# A minibinder against kinesin light chain

The target is kinesin light chain from Bdelloidea.

Target sequence: MGDDSKALEFYQKALKIDEISQPSTHPDLATSYNNIGDVYNSMGDYSKALEFHQKALKIRENALPPNHHDFAQSYNNIGMVYSGKGDYSKALSFLEKALVIFQKSLAPNHLHIKMVTNSIDDVKKKM

Starting binder: MDRRRRLLRFLYDAEDQALRAYLRYQPHSVDEEIKKEVQKLYDEFFKDFREFIKELQEEEKKQ

The predicted pose of the binder on its target:
């Protein structure tokens, strides 16, 4: 628990550099928000995790075409947070959105397709 | 063990994020006040990061 808090501290310092040096709509800032969301998810702070993953998604929606694989990454991350919260219905909805986009943008045997499919199966078993 | 691997992954991802922000901005910036602040923040980040990694390595040796 304290170890993840230290990682969050370093991410916040790195985010400050990003925010000073880049416009708020820059795609690299979406990556920064996504990473912070992952740390909050590992700490069990799902409300904060969703907040930061949604910030990343919003930047990507404004900067990227509709089938870009970064959308799928955002949907996958949001789905995983809902799975952590125990909201398996919403988890499944977001993971399936991610799968559709990954299937349109990646080769059929791509690692991301395998990983999201396994996550969907895991969520269905918990439902 | 999984917690330490997760922590290290998070830490090096944070370092990569800070390095990318620094490298992307410094060569292209014309605002000297922002360049100085970015340099200061990056130097502080790097110092604190290296100290913390050293602490983790010392803790690992005690186990």
């Amino acid at each position: 628990m304290g170890d993840d808090s230290k990682a969050l501290e370093f991410y916040q310092k790195a985010l400050k550099i990003d925010e000073i040096s880049q416009p708020s709509t820059h795609p690299d800032l979406a990556t920064s928000y996504n990473n912070i969301g992952d740390v909050y998810n590992s700490m069990g702070d799902y409300s904060k995790a969703l907040e930061f993953h949604q910030k990343a998604l919003k930047i990507r929606e404004n900067a990227l075409p509709p089938n870009h694989h970064d959308f799928a990454q955002s949907y996958n991350n949001i789905g995983m947070v809902y799975s952590g919260k125990g909201d398996y219905s919403k988890a499944l909805s977001f993971l399936e959105k991610a799968l559709v986009i990954f299937q349109k943008s990646l080769a059929p045997n791509h690692l991301h397709i395998k990983m999201v499919t396994n996550s969907i199966d895991d969520v269905k078993k918990k439902m | 063990m999984d917690r330490r691997r997760r922590l290290l992954r998070f830490l090096y991802d944070a370092e990569d994020q800070a390095l990318r922000a620094y490298l992307r901005y410094q060569p292209h910036s014309v605002d000297e006040e922002i360049k100085k602040e970015v340099q200061k923040l990056y130097d502080e980040f790097f110092k604190d990061f290296r100290e913390f990694i050293k602490e983790l390595q010392e803790e690992e040796k005690k186990q």

All structures and binding outcomes here come from computed predictions of the interface, not from measurement.

## Around the target's first helix

The first candidate carries Phe52→Gln in the binder's second helix, where the ring lies against target Lys6 and Phe10. The substitution reduces predicted affinity. Glutamine reaches the same residues, but a polar amide is probably a poor stand-in for a ring beside an aromatic face and a lysine's aliphatic stem. Binder Phe10 also loses its hold on target Tyr11's hydrogen-bonding partnership and its packing against target Val39 and Ser42.

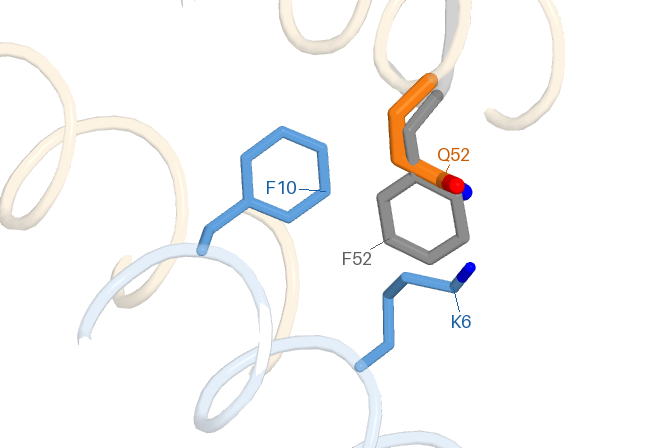
Phe52→Gln beside target Lys6 and Phe10, with the old side chain gray, the new one orange and target residues blue. In every panel, a dashed line is a polar contact in that particular model; the text counts only contacts that most of the models share.

Ala14→Ile enlarges a residue in the binder's first helix that nestles against target Phe10 and Tyr11. In this variant, predicted recognition is far poorer than in the parent, the best design so far. No reliable binding mode emerges, so I can only infer that a branched side chain overfills the space.

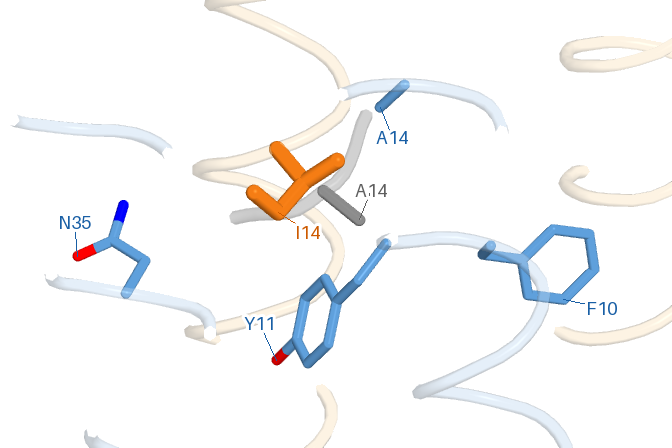
Ala14→Ile with target Phe10, Tyr11, Ala14 and Asn35.

Binder Leu7, in the first helix, rests on target Asp3. Leu7→Met has essentially no effect on predicted binding. Methionine keeps that contact, suggesting that either flexible aliphatic chain will serve. The parent retains leucine.

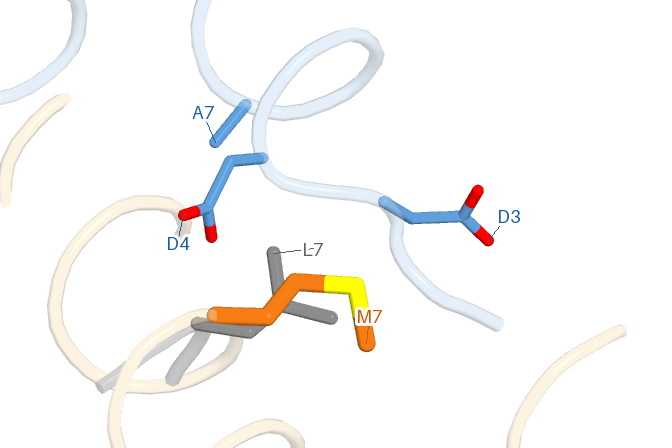
Leu7→Met with target Asp3, Asp4 and Ala7.

One turn along, Leu11→Tyr replaces a binder side chain touching target Ala7 and Phe10. The computed verdict is improved binding, and this becomes the parent. Tyrosine gives up target Phe10 but covers Gly2, Lys6 and Ala7, and hydrogen-bonds to the backbone of Asp3. A ring with a polar tip seems well suited to the start of the target's helix, where backbone groups are exposed.

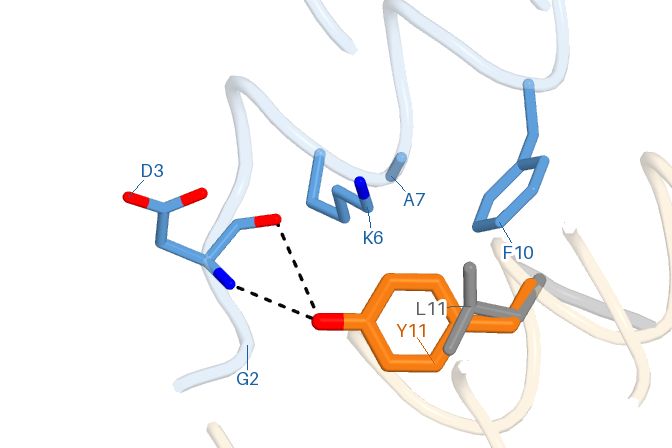
Leu11→Tyr with target Gly2, Asp3, Lys6, Ala7 and Phe10.

Binder Leu7 now touches both Asp3 and Asp4 of the target. If Leu7→Tyr is made, binding is expected to be much poorer. Tyrosine meets the same aspartates, while binder Phe52 loses target Met1 and Gly2, and binder Phe10 loses target Asp38. Since methionine is tolerated, the rigid ring may be nudging its surroundings out of place.

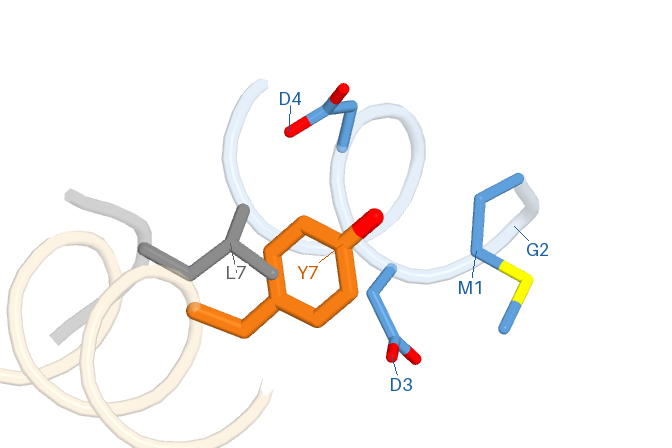
Leu7→Tyr with target Met1, Gly2, Asp3 and Asp4.

## Along the binder's first helix

Ala18→Gly removes the binder methyl group that sits against target Ala14. The substitution sharply reduces predicted affinity, and the complex can no longer be modelled with confidence. Glycine probably costs both a snug contact and some helix stability.

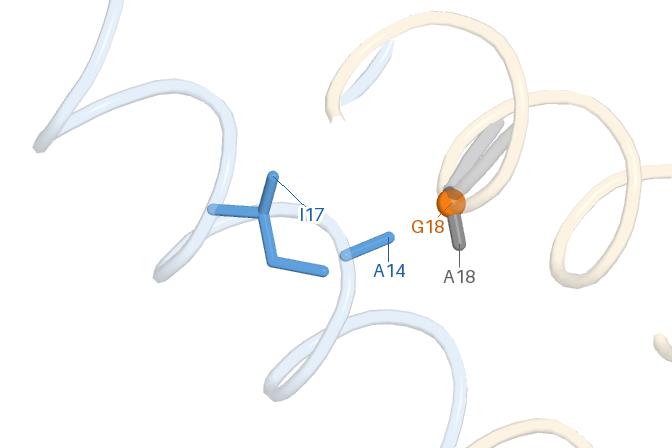
Ala18→Gly with target Ala14 and Ile17.

Next is Phe10→Trp. This binder ring spans target Ala7, Tyr11, Asp38, Val39 and Ser42, with a backbone-mediated hydrogen bond to that tyrosine. The variant's predicted recognition improves on the parent's, and it is carried forward. Tryptophan has the same partners, so the contacts alone do not explain the gain; the larger indole may fill the space between the target's helices more completely.

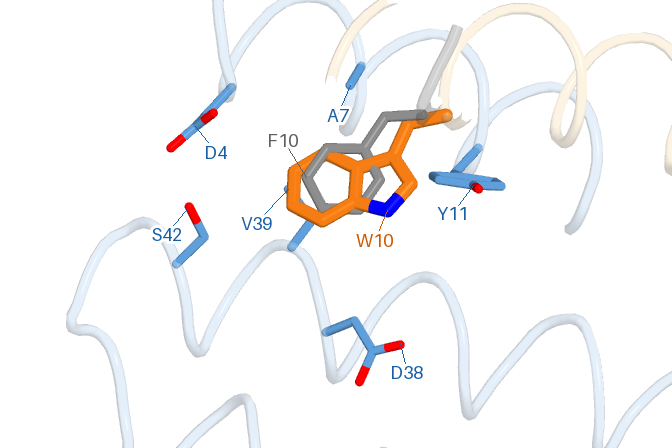
Phe10→Trp with target Asp4, Ala7, Tyr11, Asp38, Val39 and Ser42.

## Near target Ile17, Ser21 and Ser32

In the binder's second helix, Leu41→Glu puts a charge where leucine lies across target Lys16 and Ile17. The predicted effect on binding is negligible. Glutamate forms a salt bridge with target Lys16 and touches Ile20 but leaves Ile17, plausibly an even trade of hydrophobic packing for an ion pair. Leucine stays.

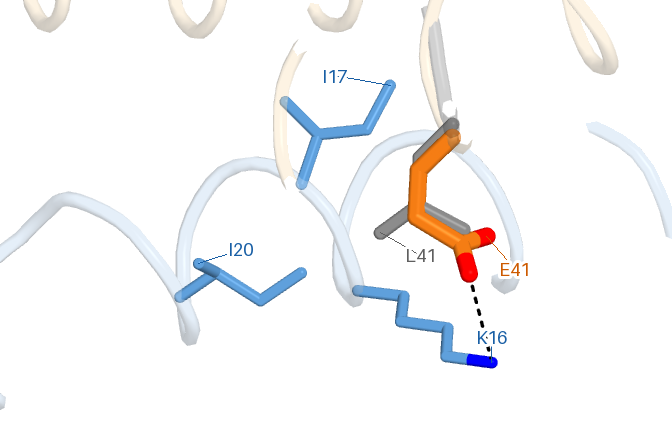
Leu41→Glu with target Lys16, Ile17 and Ile20.

Tyr25→Ala trims a ring in the binder's first helix that leans on target Ser21. Binding comes out improved in the prediction, making this the new parent. Alanine only grazes target Ser21 and Gln22, while the hydrogen bond from binder Arg24 to target Gln22 now involves backbone. Removing bulk may let the binder settle more comfortably against this loop.

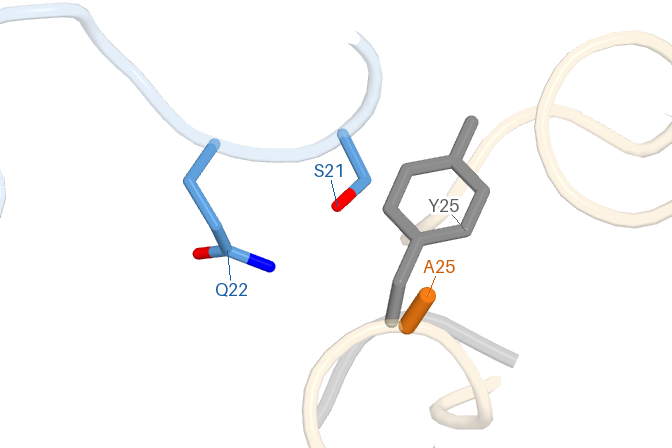
Tyr25→Ala with target Ser21 and Gln22.

Binder Gln17, mid-way along the first helix, touches target Tyr11 and hydrogen-bonds to Ser32. With Gln17→Ser, binding is predicted to be comparable. Serine loses the bond and scarcely reaches target Tyr11 and Ala14, so the glutamine's interactions apparently add little, perhaps because water satisfies these polar groups about as well. The parent is unchanged.

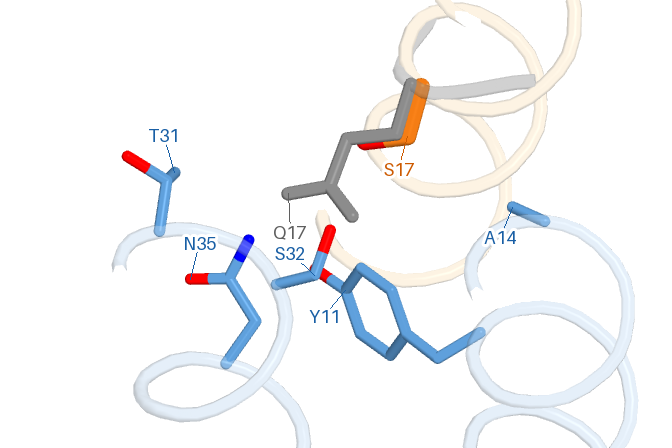
Gln17→Ser with target Tyr11, Ala14, Thr31, Ser32 and Asn35.

## The target's N-terminus and Phe10

Glu55→Lys reverses a charge late in the binder's second helix, at a position with no persistent target contact. The substitution is roughly neutral for predicted affinity and is not kept. The lysine and binder Glu59 both reach target Met1, but touching a presumably mobile terminus seems to be worth little.

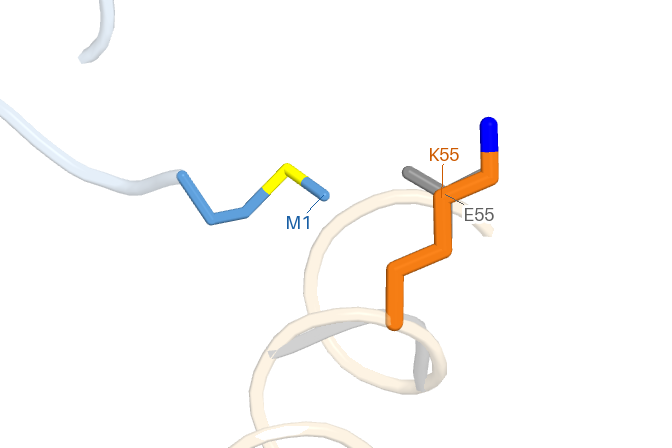
Glu55→Lys with target Met1.

Ala14→Gly strips the binder's methyl group from beside target Phe10 and Tyr11. Predicted recognition falls far below the parent's, with no dependable placement of the binder. Taken with the isoleucine result, this suggests a closely sized site: alanine fills it and supports the helix, whereas glycine leaves a gap and isoleucine crowds it.

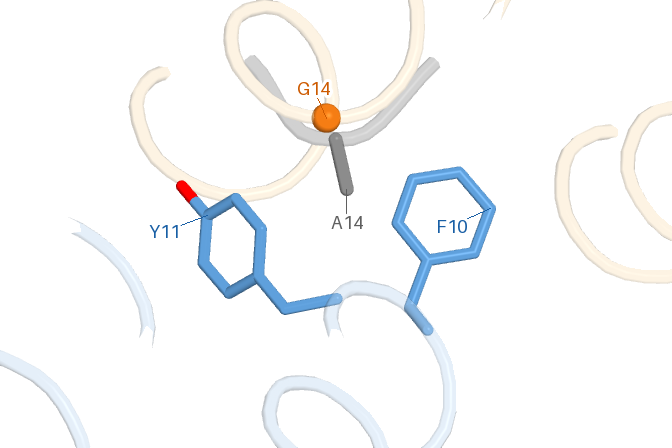
Ala14→Gly with target Phe10 and Tyr11.

Phe49→Leu alters another second-helix ring of the binder that contacts target Phe10. The mutation is predicted to be strongly unfavorable. Leucine still touches that phenylalanine, but binder Leu7, Trp10 and Tyr11 lose target Asp4, Asp38 and Gly2, respectively, as other contacts form. I suspect the ring both offers aromatic packing and braces the binder's helices in position.

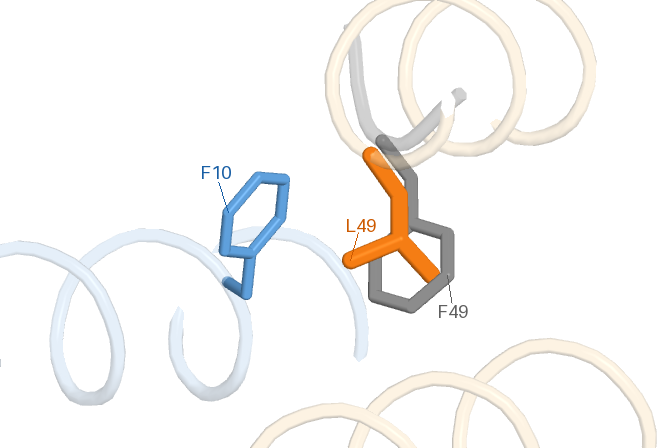
Phe49→Leu with target Phe10.

Tyr11→Leu restores the starting residue, removing the binder tyrosine that covers target Gly2, Lys6 and Ala7 and bonds to the Asp3 backbone. The computed verdict is worsened binding. Leucine touches only target Phe10 and cannot make the hydrogen bond, which supports the idea that tyrosine's reach and polar tip still matter alongside the later mutations.

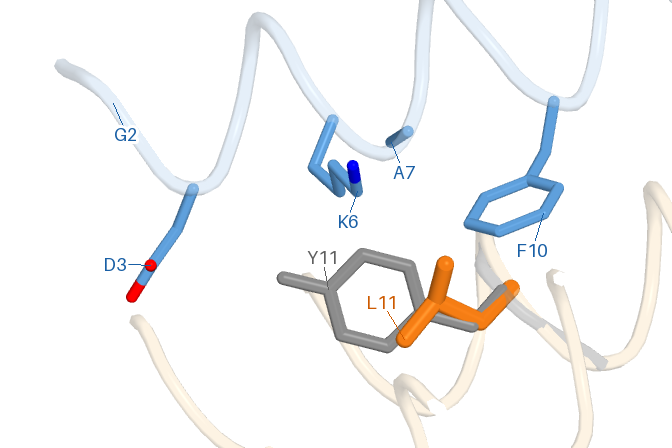
Tyr11→Leu with target Gly2, Asp3, Lys6, Ala7 and Phe10.

Phe45, in the binder's second helix, lies against target Phe10 and Lys13. If Phe45→Glu is made, binding is expected to be far poorer, and the model finds no convincing arrangement of the pair. Even with a lysine nearby, placing a carboxylate in this aromatic cluster probably costs too much in lost packing and desolvation.

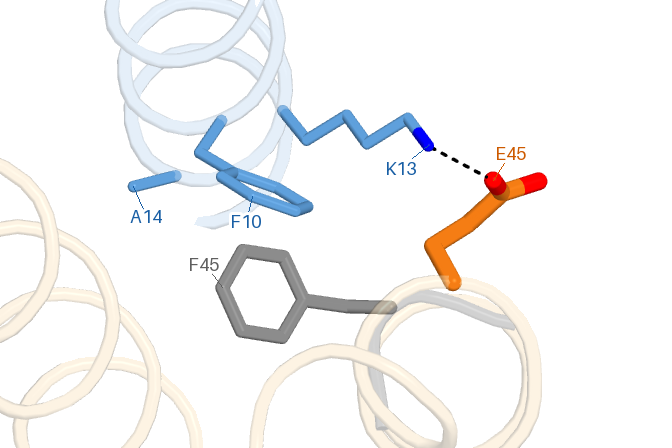
Phe45→Glu with target Phe10, Lys13 and Ala14.

Tyr11→Trp tries a larger ring in place of the binder tyrosine, with its target Gly2, Lys6 and Ala7 contacts and its bond to Asp3. The substitution lowers predicted affinity. Tryptophan keeps the backbone hydrogen bond and touches target Asp3 and Ala7, but loses Gly2 and Lys6. Binder Asp48 also ends up near the like-charged target Glu9. The bond alone thus seems insufficient without tyrosine's shape.

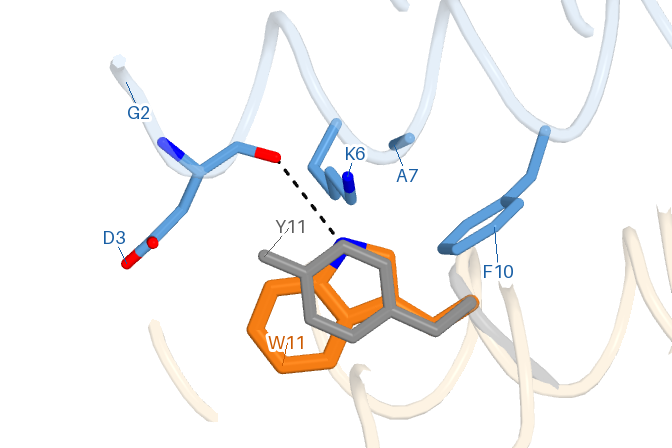
Tyr11→Trp with target Gly2, Asp3, Lys6, Ala7 and Phe10.

## What the target asks of a binder

The best design combines Phe10→Trp, Leu11→Tyr and Tyr25→Ala. It is predicted to bind far better than the starting binder, with a confidently modelled interface.

Final binder: MDRRRRLLRWYYDAEDQALRAYLRAQPHSVDEEIKKEVQKLYDEFFKDFREFIKELQEEEKKQ

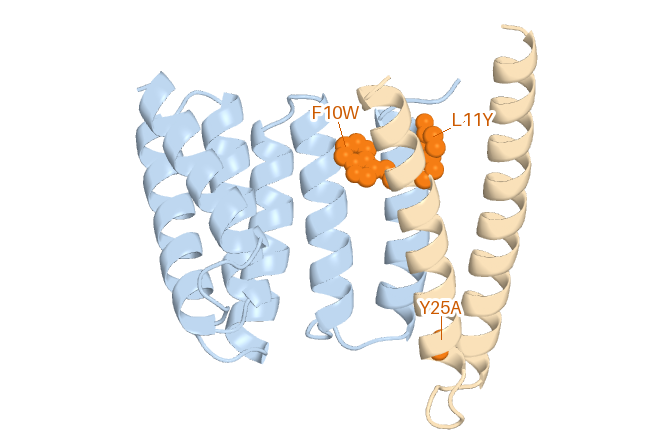
The final complex, with the target pale blue, the binder pale orange and the side chains that differ from the start as orange spheres.

The predictions favor an aromatic cluster around target Phe10, supplied by binder Phe45, Phe49 and Phe52. On the binder's first helix, they favor tryptophan at position 10, between target Tyr11 and Val39, and tyrosine at 11, where it combines packing with a hydrogen bond to the target's Asp3 backbone. They prefer alanine at binder positions 14 and 18, where the helices approach closely, alanine over tyrosine at 25, and leucine or methionine at 7.

Binder positions 17, 41 and 55 tolerate the mutations tried, and neither an added salt bridge nor a contact with the target's terminus brings a predicted gain. Binder Arg6, Arg24 and Asp48 pair with opposite charges on the target, though their contribution is untested. The predictions argue against glycine at binder positions 14 and 18, extra bulk at 14, a ring at 7, and giving up any of the phenylalanines around target Phe10.